Interviewer: The target is the ribosomal processing cysteine protease Prp from Bacillales, with this sequence: MVTVQVTRDTIGQWIRQVSISGHALYDDYGKDIVCAAVSSVSINILNAIETLLDVSLEMEEGEDSIVARVPDMEEPNRAEHVQLLMETLVYSLNAIAKEYPSFVSVRES

The starting minibinder is: SEEEKEIERQFKELIAEAKAFKAEVEAALDASDDDDLRRRFRAAARKVKRLIGRILRRLFFGRMIGASEGAEEFLRARRRDLRRHRREFRRIAQ

Backbone model:
Amino acid sequence: MVTVQVTRDTIGQWIRQVSISGHALYDDYGKDIVCAAVSSVSINILNAIETLLDVSLEMEEGEDSIVARVPDMEEPNRAEHVQLLMETLVYSLNAIAKEYPSFVSVRES
Amino acid sequence: SEEEKEIERQFKELIAEAKAFKAEVEAALDASDDDDLRRRFRAAARKVKRLIGRILRRLFFGRMIGASEGAEEFLRARRRDLRRHRREFRRIAQ
């Protein structure tokens, strides 16, 4: 199963980080359309944040996970645009989880 | 497979090299008291941070989908980027 963990700030408003871990195990290695969907949405939106908004995400790796953390930003408009794209990422991953509930889980923490 | 393990080793090696360089840039930033020089070192550090993040994302999501095609070309391009960032940093640090 792919597990997505969304961490928001203390008041629950702003996404601070998204963690993605595991594998869907929907199909064979290299043929898994659920893994392809998760990967395509995730890598493209995270790349778009950095490229379109000129922001450097704080990326960390774990054993079987990756974490994308939103840096502190001084400019309010840029911070809001980053949040829109982060919410789009979470929305898209939730849409995949609704279609493949045994293979993708999105959790708030 | 042995080929996938070798590719993964190359990713991890490049990440470690890039992180070591980022630490070098940050040390230069911390040692500087000139506002213009500090601004240039911060910009250099941001470039390396973004490079590291791009490599990490490609490694993780590439592994998830089982895609190794283009991985060697990706690594060559990112190594060229790292070399470019090192040259730019050295010009600033003179």

Designer: All structures and binding effects here are computed, not measured.

Interviewer: What does R46E/F61L do to the binder?

Designer: Predicted binding is unchanged. On the binder's second helix, Glu46 hydrogen-bonds to target Ser56, as Arg46 did through the backbone. Phe61 lies against target Ile20, Ser39, Ser42, Ile43 and Ile66, while the smaller leucine keeps only Ser39. Binder Phe60 and Met64 also reach that serine now, perhaps compensating. The starting design stays.

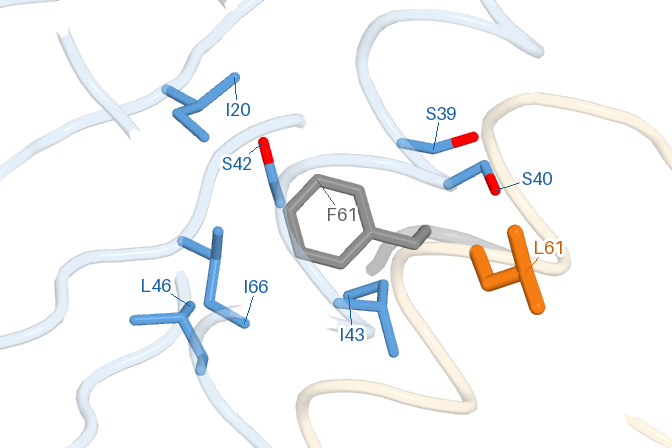
F61L near target Ile20, Ser39 and Ile43, with the old side chain gray, the new one orange and target residues blue. In every panel, a dashed line is a polar contact in that particular model; a bond that most other predictions lack is treated as absent in the text.

Interviewer: And K49A/F61L/M64L?

Designer: Predicted binding is greatly reduced. Alanine loses Lys49's hydrogen bond to the backbone of target Ser56. Leu61 touches only target Ile43, and Leu64 keeps target Cys35 but loses methionine's reach to Val2 and Val38. Since F61L was tolerated before, the other substitutions or their combination may be responsible.

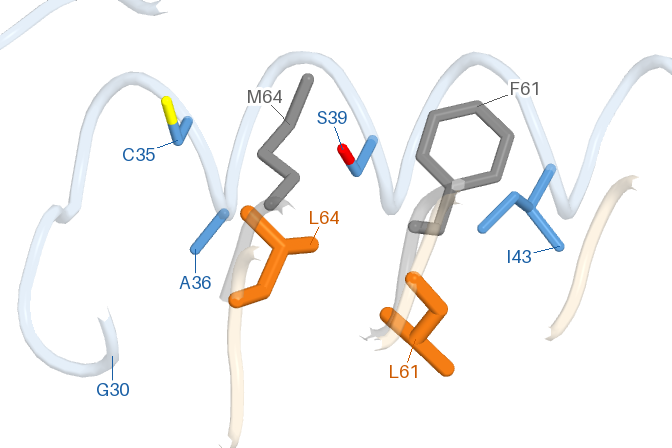
M64L and F61L near target Cys35, Ser39 and Ile43, with the old binder laid onto the new pose.

Interviewer: What about R50K/L56F/G66S?

Designer: The predicted effect is negative. Lys50 preserves arginine's salt bridge to target Asp54, Phe56 trades target Met59 for Ile66, and Ser66, in a binder loop, settles against target Tyr29. Elsewhere, binder Lys49 loses its hydrogen bond and Met64 leaves target Val38. No single cause stands out.

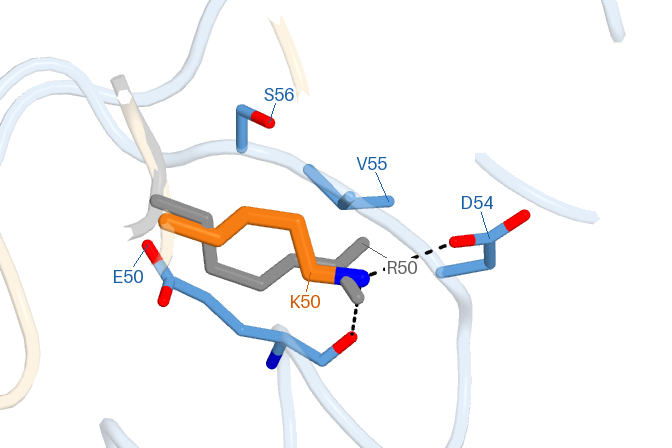
R50K beside target Glu50, Asp54 and Ser56.

Interviewer: How does R57S/G66T fare?

Designer: It is expected to reduce affinity sharply. Binder Arg57 lays its long chain across target Ile43, Leu46, Met59 and Ile66, hydrogen-bonds to Asn47 and forms a salt bridge with Glu50. Serine is too short for either job. Binder position 66 has little contact before or after, so losing arginine is the likelier cause.

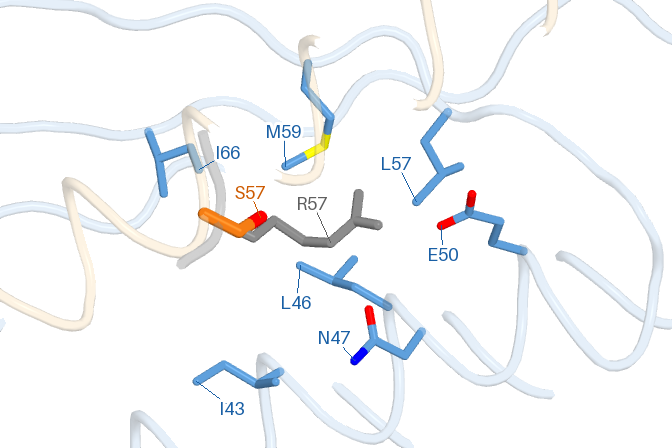
R57S with target Leu46, Asn47, Glu50 and Met59.

Interviewer: What happens with K49D/F60I?

Designer: Predicted binding is much reduced. Asp49 only grazes target Ser56, losing lysine's hydrogen bond and bringing negative charge toward an acidic surface. Ile60 keeps target Ile66 and gains Glu61, but gives up the phenylalanine's contacts with Ile20 and Ser65. Either change could be costly.

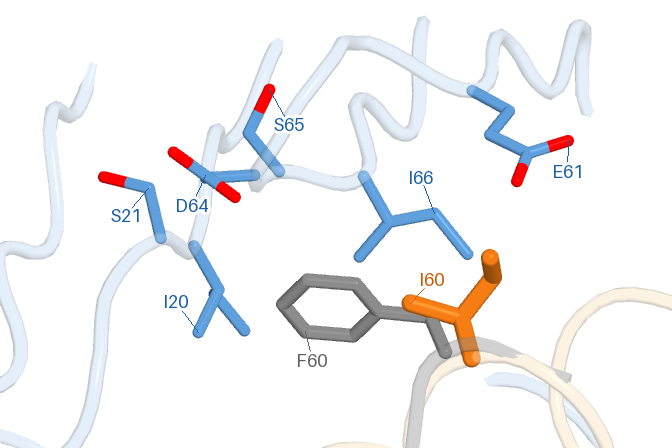
F60I among target Ile20, Glu61, Ser65 and Ile66.

Interviewer: And E4L/F60Y/F61I?

Designer: The predicted effect is strongly negative. Position 4, on the binder's first helix, hardly meets the target with either residue. Tyr60 retains target Ile20 and Ile66, but Ile61 keeps only Ile43. A hydroxyl in a greasy patch and a beta-branched replacement for a ring are both plausible liabilities.

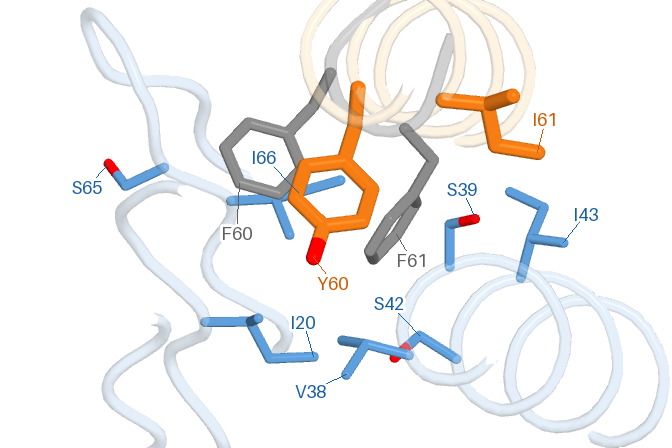
F60Y and F61I near target Ile20, Ile43 and Ile66.

Interviewer: What does R50Q/I65V give?

Designer: Predicted binding is improved. Gln50 gives up arginine's salt bridge to target Asp54 but hydrogen-bonds to the backbone of Val55, while binder Arg46 takes over the bridge. Val65 trades isoleucine's contact with target Cys35 for a backbone-to-backbone hydrogen bond with Gly30. Either end of the helix may be better seated. Both substitutions carry forward in the best design so far.

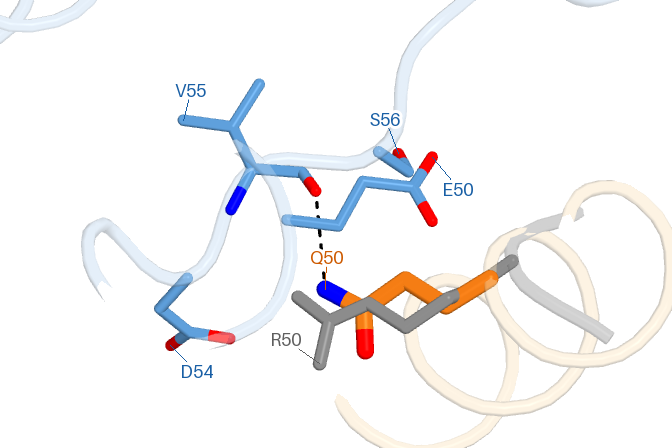
R50Q beside target Glu50, Asp54, Val55 and Ser56.

Interviewer: On that background, what about K49N/F60L?

Designer: Predicted binding is about the same, so neither is kept. Asn49 hydrogen-bonds to target Ser56, where lysine rested. Leu60 shifts from target Ile20 and Ser65 toward Glu61, keeping Ile66. Isoleucine made those same contacts, so the earlier loss may reflect its branching or the accompanying Asp49.

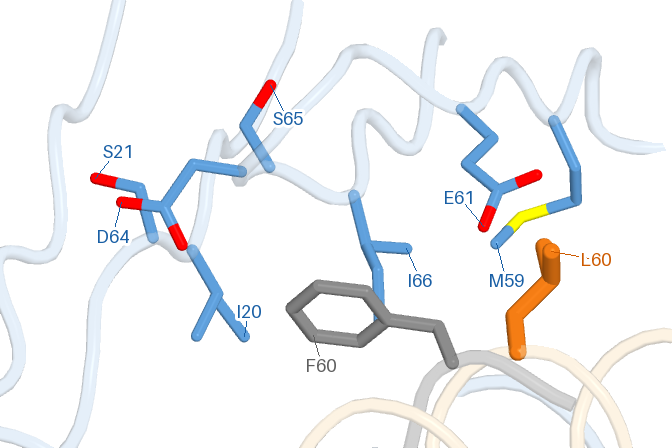
F60L among target Ile20, Glu61 and Ile66.

Interviewer: And K49T/R57Y?

Designer: A large reduction in affinity is expected. Thr49 loses lysine's contacts with target Ser56 and Glu58. Tyr57 still covers target Leu46 and Met59, but offers Glu50 a neutral hydrogen bond in place of a salt bridge. Binder Arg46 and Gln50 also lose their bonds to target Asp54 and Val55, so the damage may be distributed.

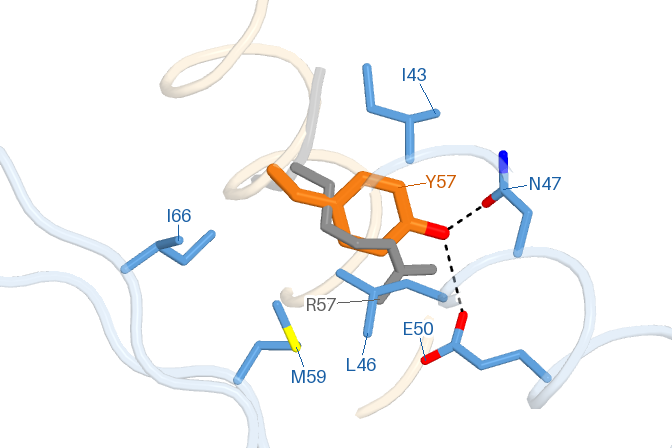
R57Y with target Leu46, Asn47, Glu50 and Met59.

Interviewer: How about K49Y/L56D/F61L?

Designer: Predicted binding is severely reduced. No reliable bound arrangement emerges, so new contacts cannot be read. Binder Leu56 rested on target Met59 and Glu61, and aspartate would plausibly suit neither the greasy residue nor the acidic one, though the other substitutions may contribute.

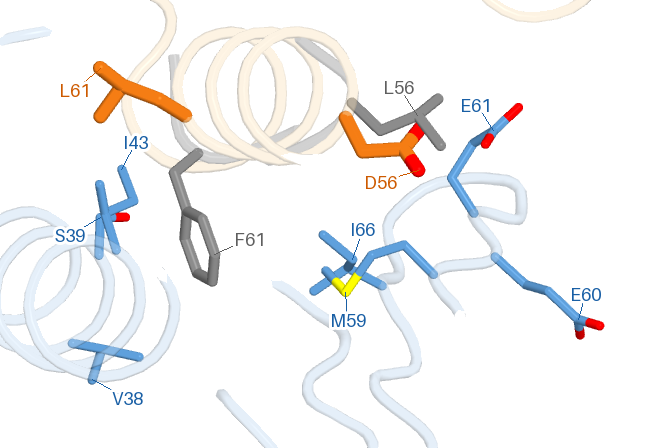
F61L and L56D with target Ile43, Met59 and Glu61.

Interviewer: What comes of Q50Y/R54H/V65T?

Designer: The predicted effect is negative, and large. Tyr50 touches only target Glu50, losing glutamine's bond to the Val55 backbone, and His54 loses arginine's hydrogen bond to target Thr51. Thr65 preserves the bond to target Gly30, which points suspicion toward the other two.

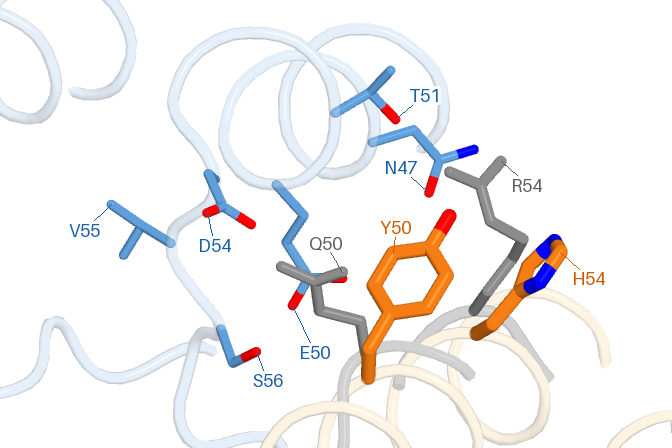
Q50Y and R54H near target Glu50, Thr51 and Val55.

Interviewer: And L56I/R57E?

Designer: Predicted binding is reduced. Ile56 adds target Glu60 and Ile66 to leucine's contacts, but Glu57 retains only target Met59, losing arginine's bonds to Asn47 and Glu50. Reversing the charge near that glutamate probably outweighs the extra packing.

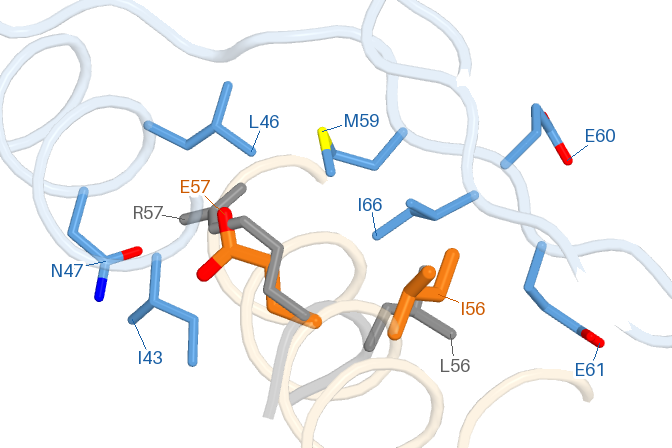
R57E and L56I near target Asn47, Met59 and Glu61.

Interviewer: What does L59M/R63E do?

Designer: It leaves predicted binding unchanged and is not kept. Binder position 59 just brushes target Glu61 either way. Glu63 loses arginine's salt bridge to that residue and sits near the like charge of target Asp64, but new hydrogen bonds to target His23 and Tyr29 may offset this.

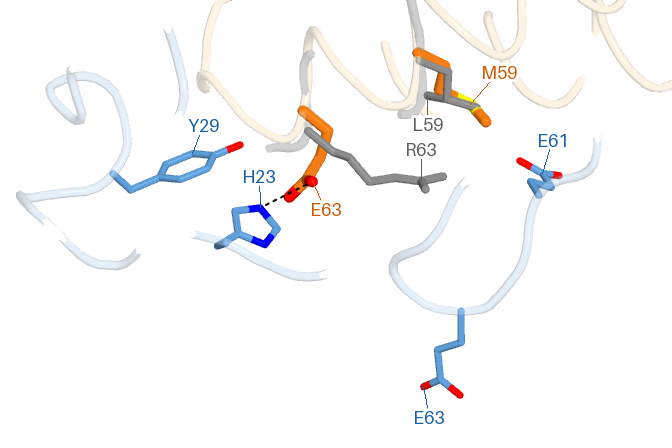
R63E and L59M with target His23, Tyr29 and Glu61.

Interviewer: How does F21L/K22L/L56M fare?

Designer: It is expected to enhance affinity. Flexible Met56 keeps leucine's contacts with target Met59 and Glu61 and adds Glu60, while binder Lys47 gains a salt bridge to target Asp54. Positions 21 and 22, on the first helix, have no lasting target contact but could act through the binder's fold, so methionine cannot take sole credit. All three join the best design so far.

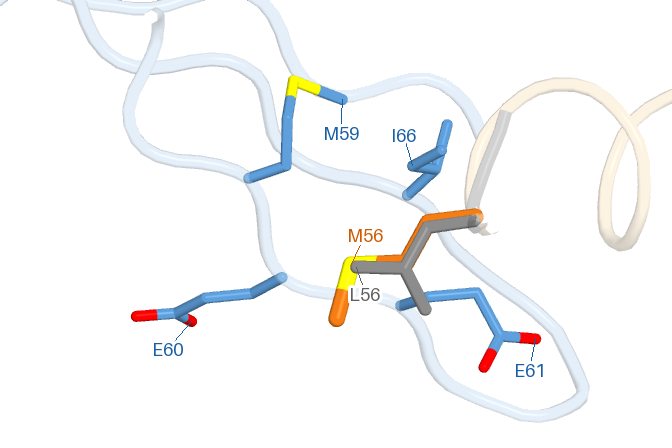
L56M against target Met59, Glu60 and Glu61.

Interviewer: From there, what about K12E/M56K?

Designer: The predicted effect is neutral, so methionine stays. Lys56 still lies along target Met59, bonds to its backbone and forms a salt bridge with Glu61, while binder Arg63 loses its own bridge there. That looks like an even exchange. Position 12, on the first helix, loses only a faint contact.

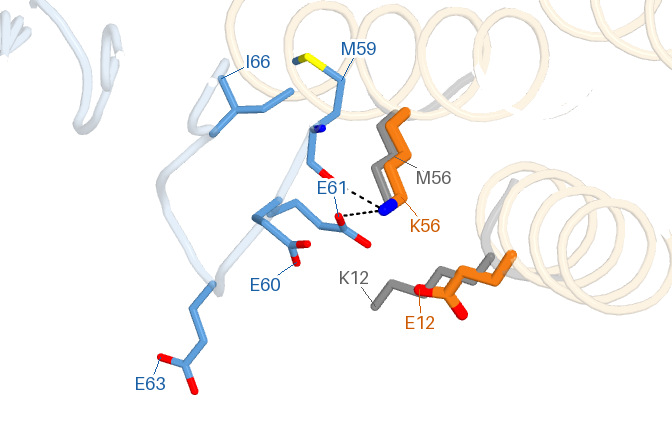
M56K and K12E with target Met59, Glu61 and Glu63.

Interviewer: And R54F/F61H?

Designer: Affinity is expected to hold steady, and neither is kept. Phe54 exchanges arginine's hydrogen bond to target Thr51 for packing on Asn47. His61 covers less than phenylalanine, but keeps target Ile43 and hydrogen-bonds to Ser39. A polar ring may suit this partly polar patch.

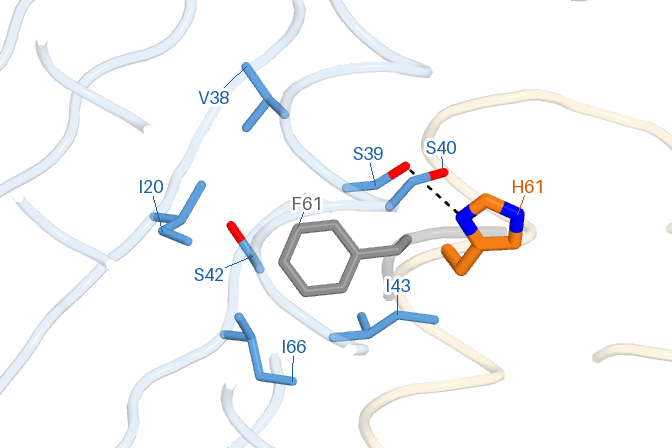
F61H near target Ser39, Ser42 and Ile43.

Interviewer: What happens with K49R/F61S?

Designer: Predicted binding is greatly reduced. Arg49 rests on target Ser56 as lysine did. Ser61 has the same partners as histidine, target Ser39 and Ile43, so that alone does not explain the drop. Its small size may leave a gap, and binder Arg46 and Lys47 also lose contacts with target Asp54.

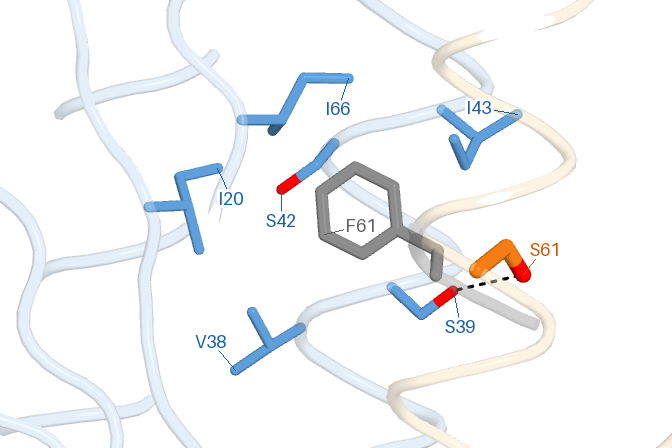
F61S near target Ile20, Ser39 and Ile43.

Interviewer: How about L59K/V65I?

Designer: There is no real change in predicted binding, so neither carries forward. Lys59 turns leucine's contact with target Glu61 into a salt bridge, but binder Arg63 loses its bridge in return. Ile65 keeps target Cys35 without valine's backbone bond to Gly30. This tolerated reversal hints that Gln50 mattered more in the earlier gain.

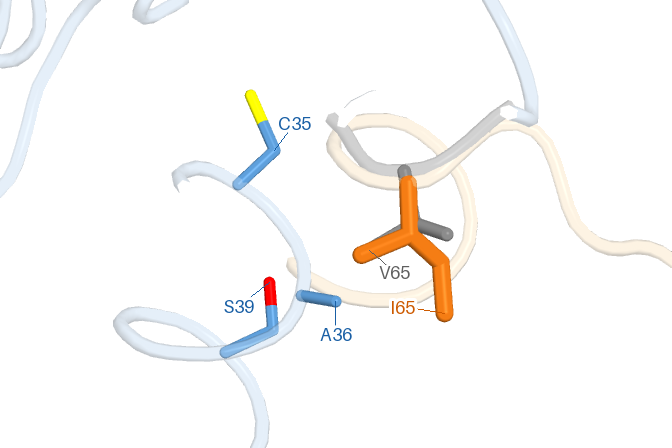
V65I beside target Cys35, Ala36 and Ser39.

Interviewer: And K47A/F61M?

Designer: The predicted effect is negative. Ala47 cannot make lysine's salt bridge to target Asp54, and Met61 keeps only Ile43 of phenylalanine's target partners. Both losses could contribute.

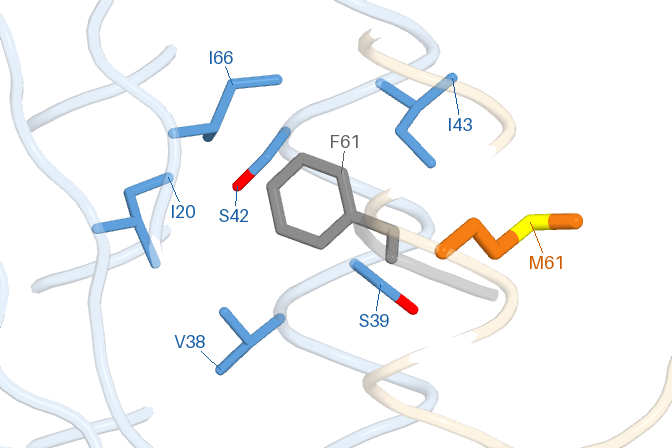
F61M near target Ile20, Ile43 and Ile66.

Interviewer: Which design is best overall?

Designer: The one carrying F21L/K22L/R50Q/L56M/I65V, with predicted binding greatly improved over the start and a confidently modelled interface: SEEEKEIERQFKELIAEAKALLAEVEAALDASDDDDLRRRFRAAARKVKQLIGRIMRRLFFGRMVGASEGAEEFLRARRRDLRRHRREFRRIAQ

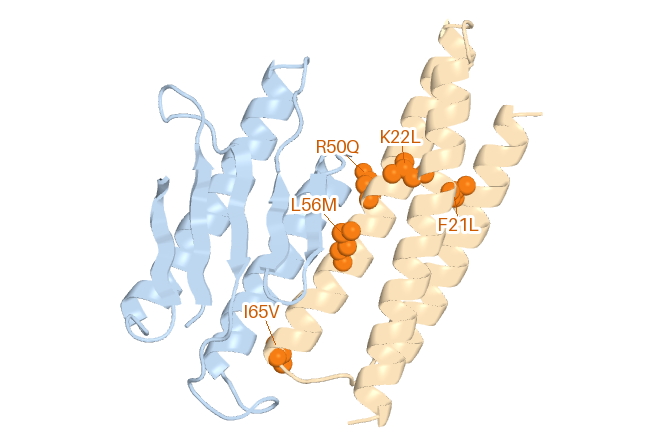
The final complex, with the target pale blue, the binder pale orange and side chains that differ from the start as orange spheres.

Interviewer: What does this target want from a binder?

Designer: The predictions favor a helix that combines hydrophobic packing with polar contacts to an acidic edge. Binder Arg57 does both, crossing target Leu46 and Met59 to reach Asn47 and Glu50. Every variant replacing it fares worse, though each has another substitution.

Binder Phe60 and Phe61 cover the patch around target Ile20, Ile43 and Ile66. Leucine can be tolerated at either position, as can histidine at 61. Beyond them, Met64 and Val65 meet target Cys35.

At the other end, the predictions favor basic binder residues at 46 and 47 near target Asp54, glutamine at 50 for the Val55 backbone, and lysine or asparagine at 49 for Ser56. Binder position 56 suits a long, flexible chain, methionine or lysine, along target Met59 and Glu61.

They argue against acidic residues at binder positions 49, 56 and 57, serine at 57 or 61, isoleucine at 60 or 61, and tyrosine at 50, with the caution that these all come from combined substitutions.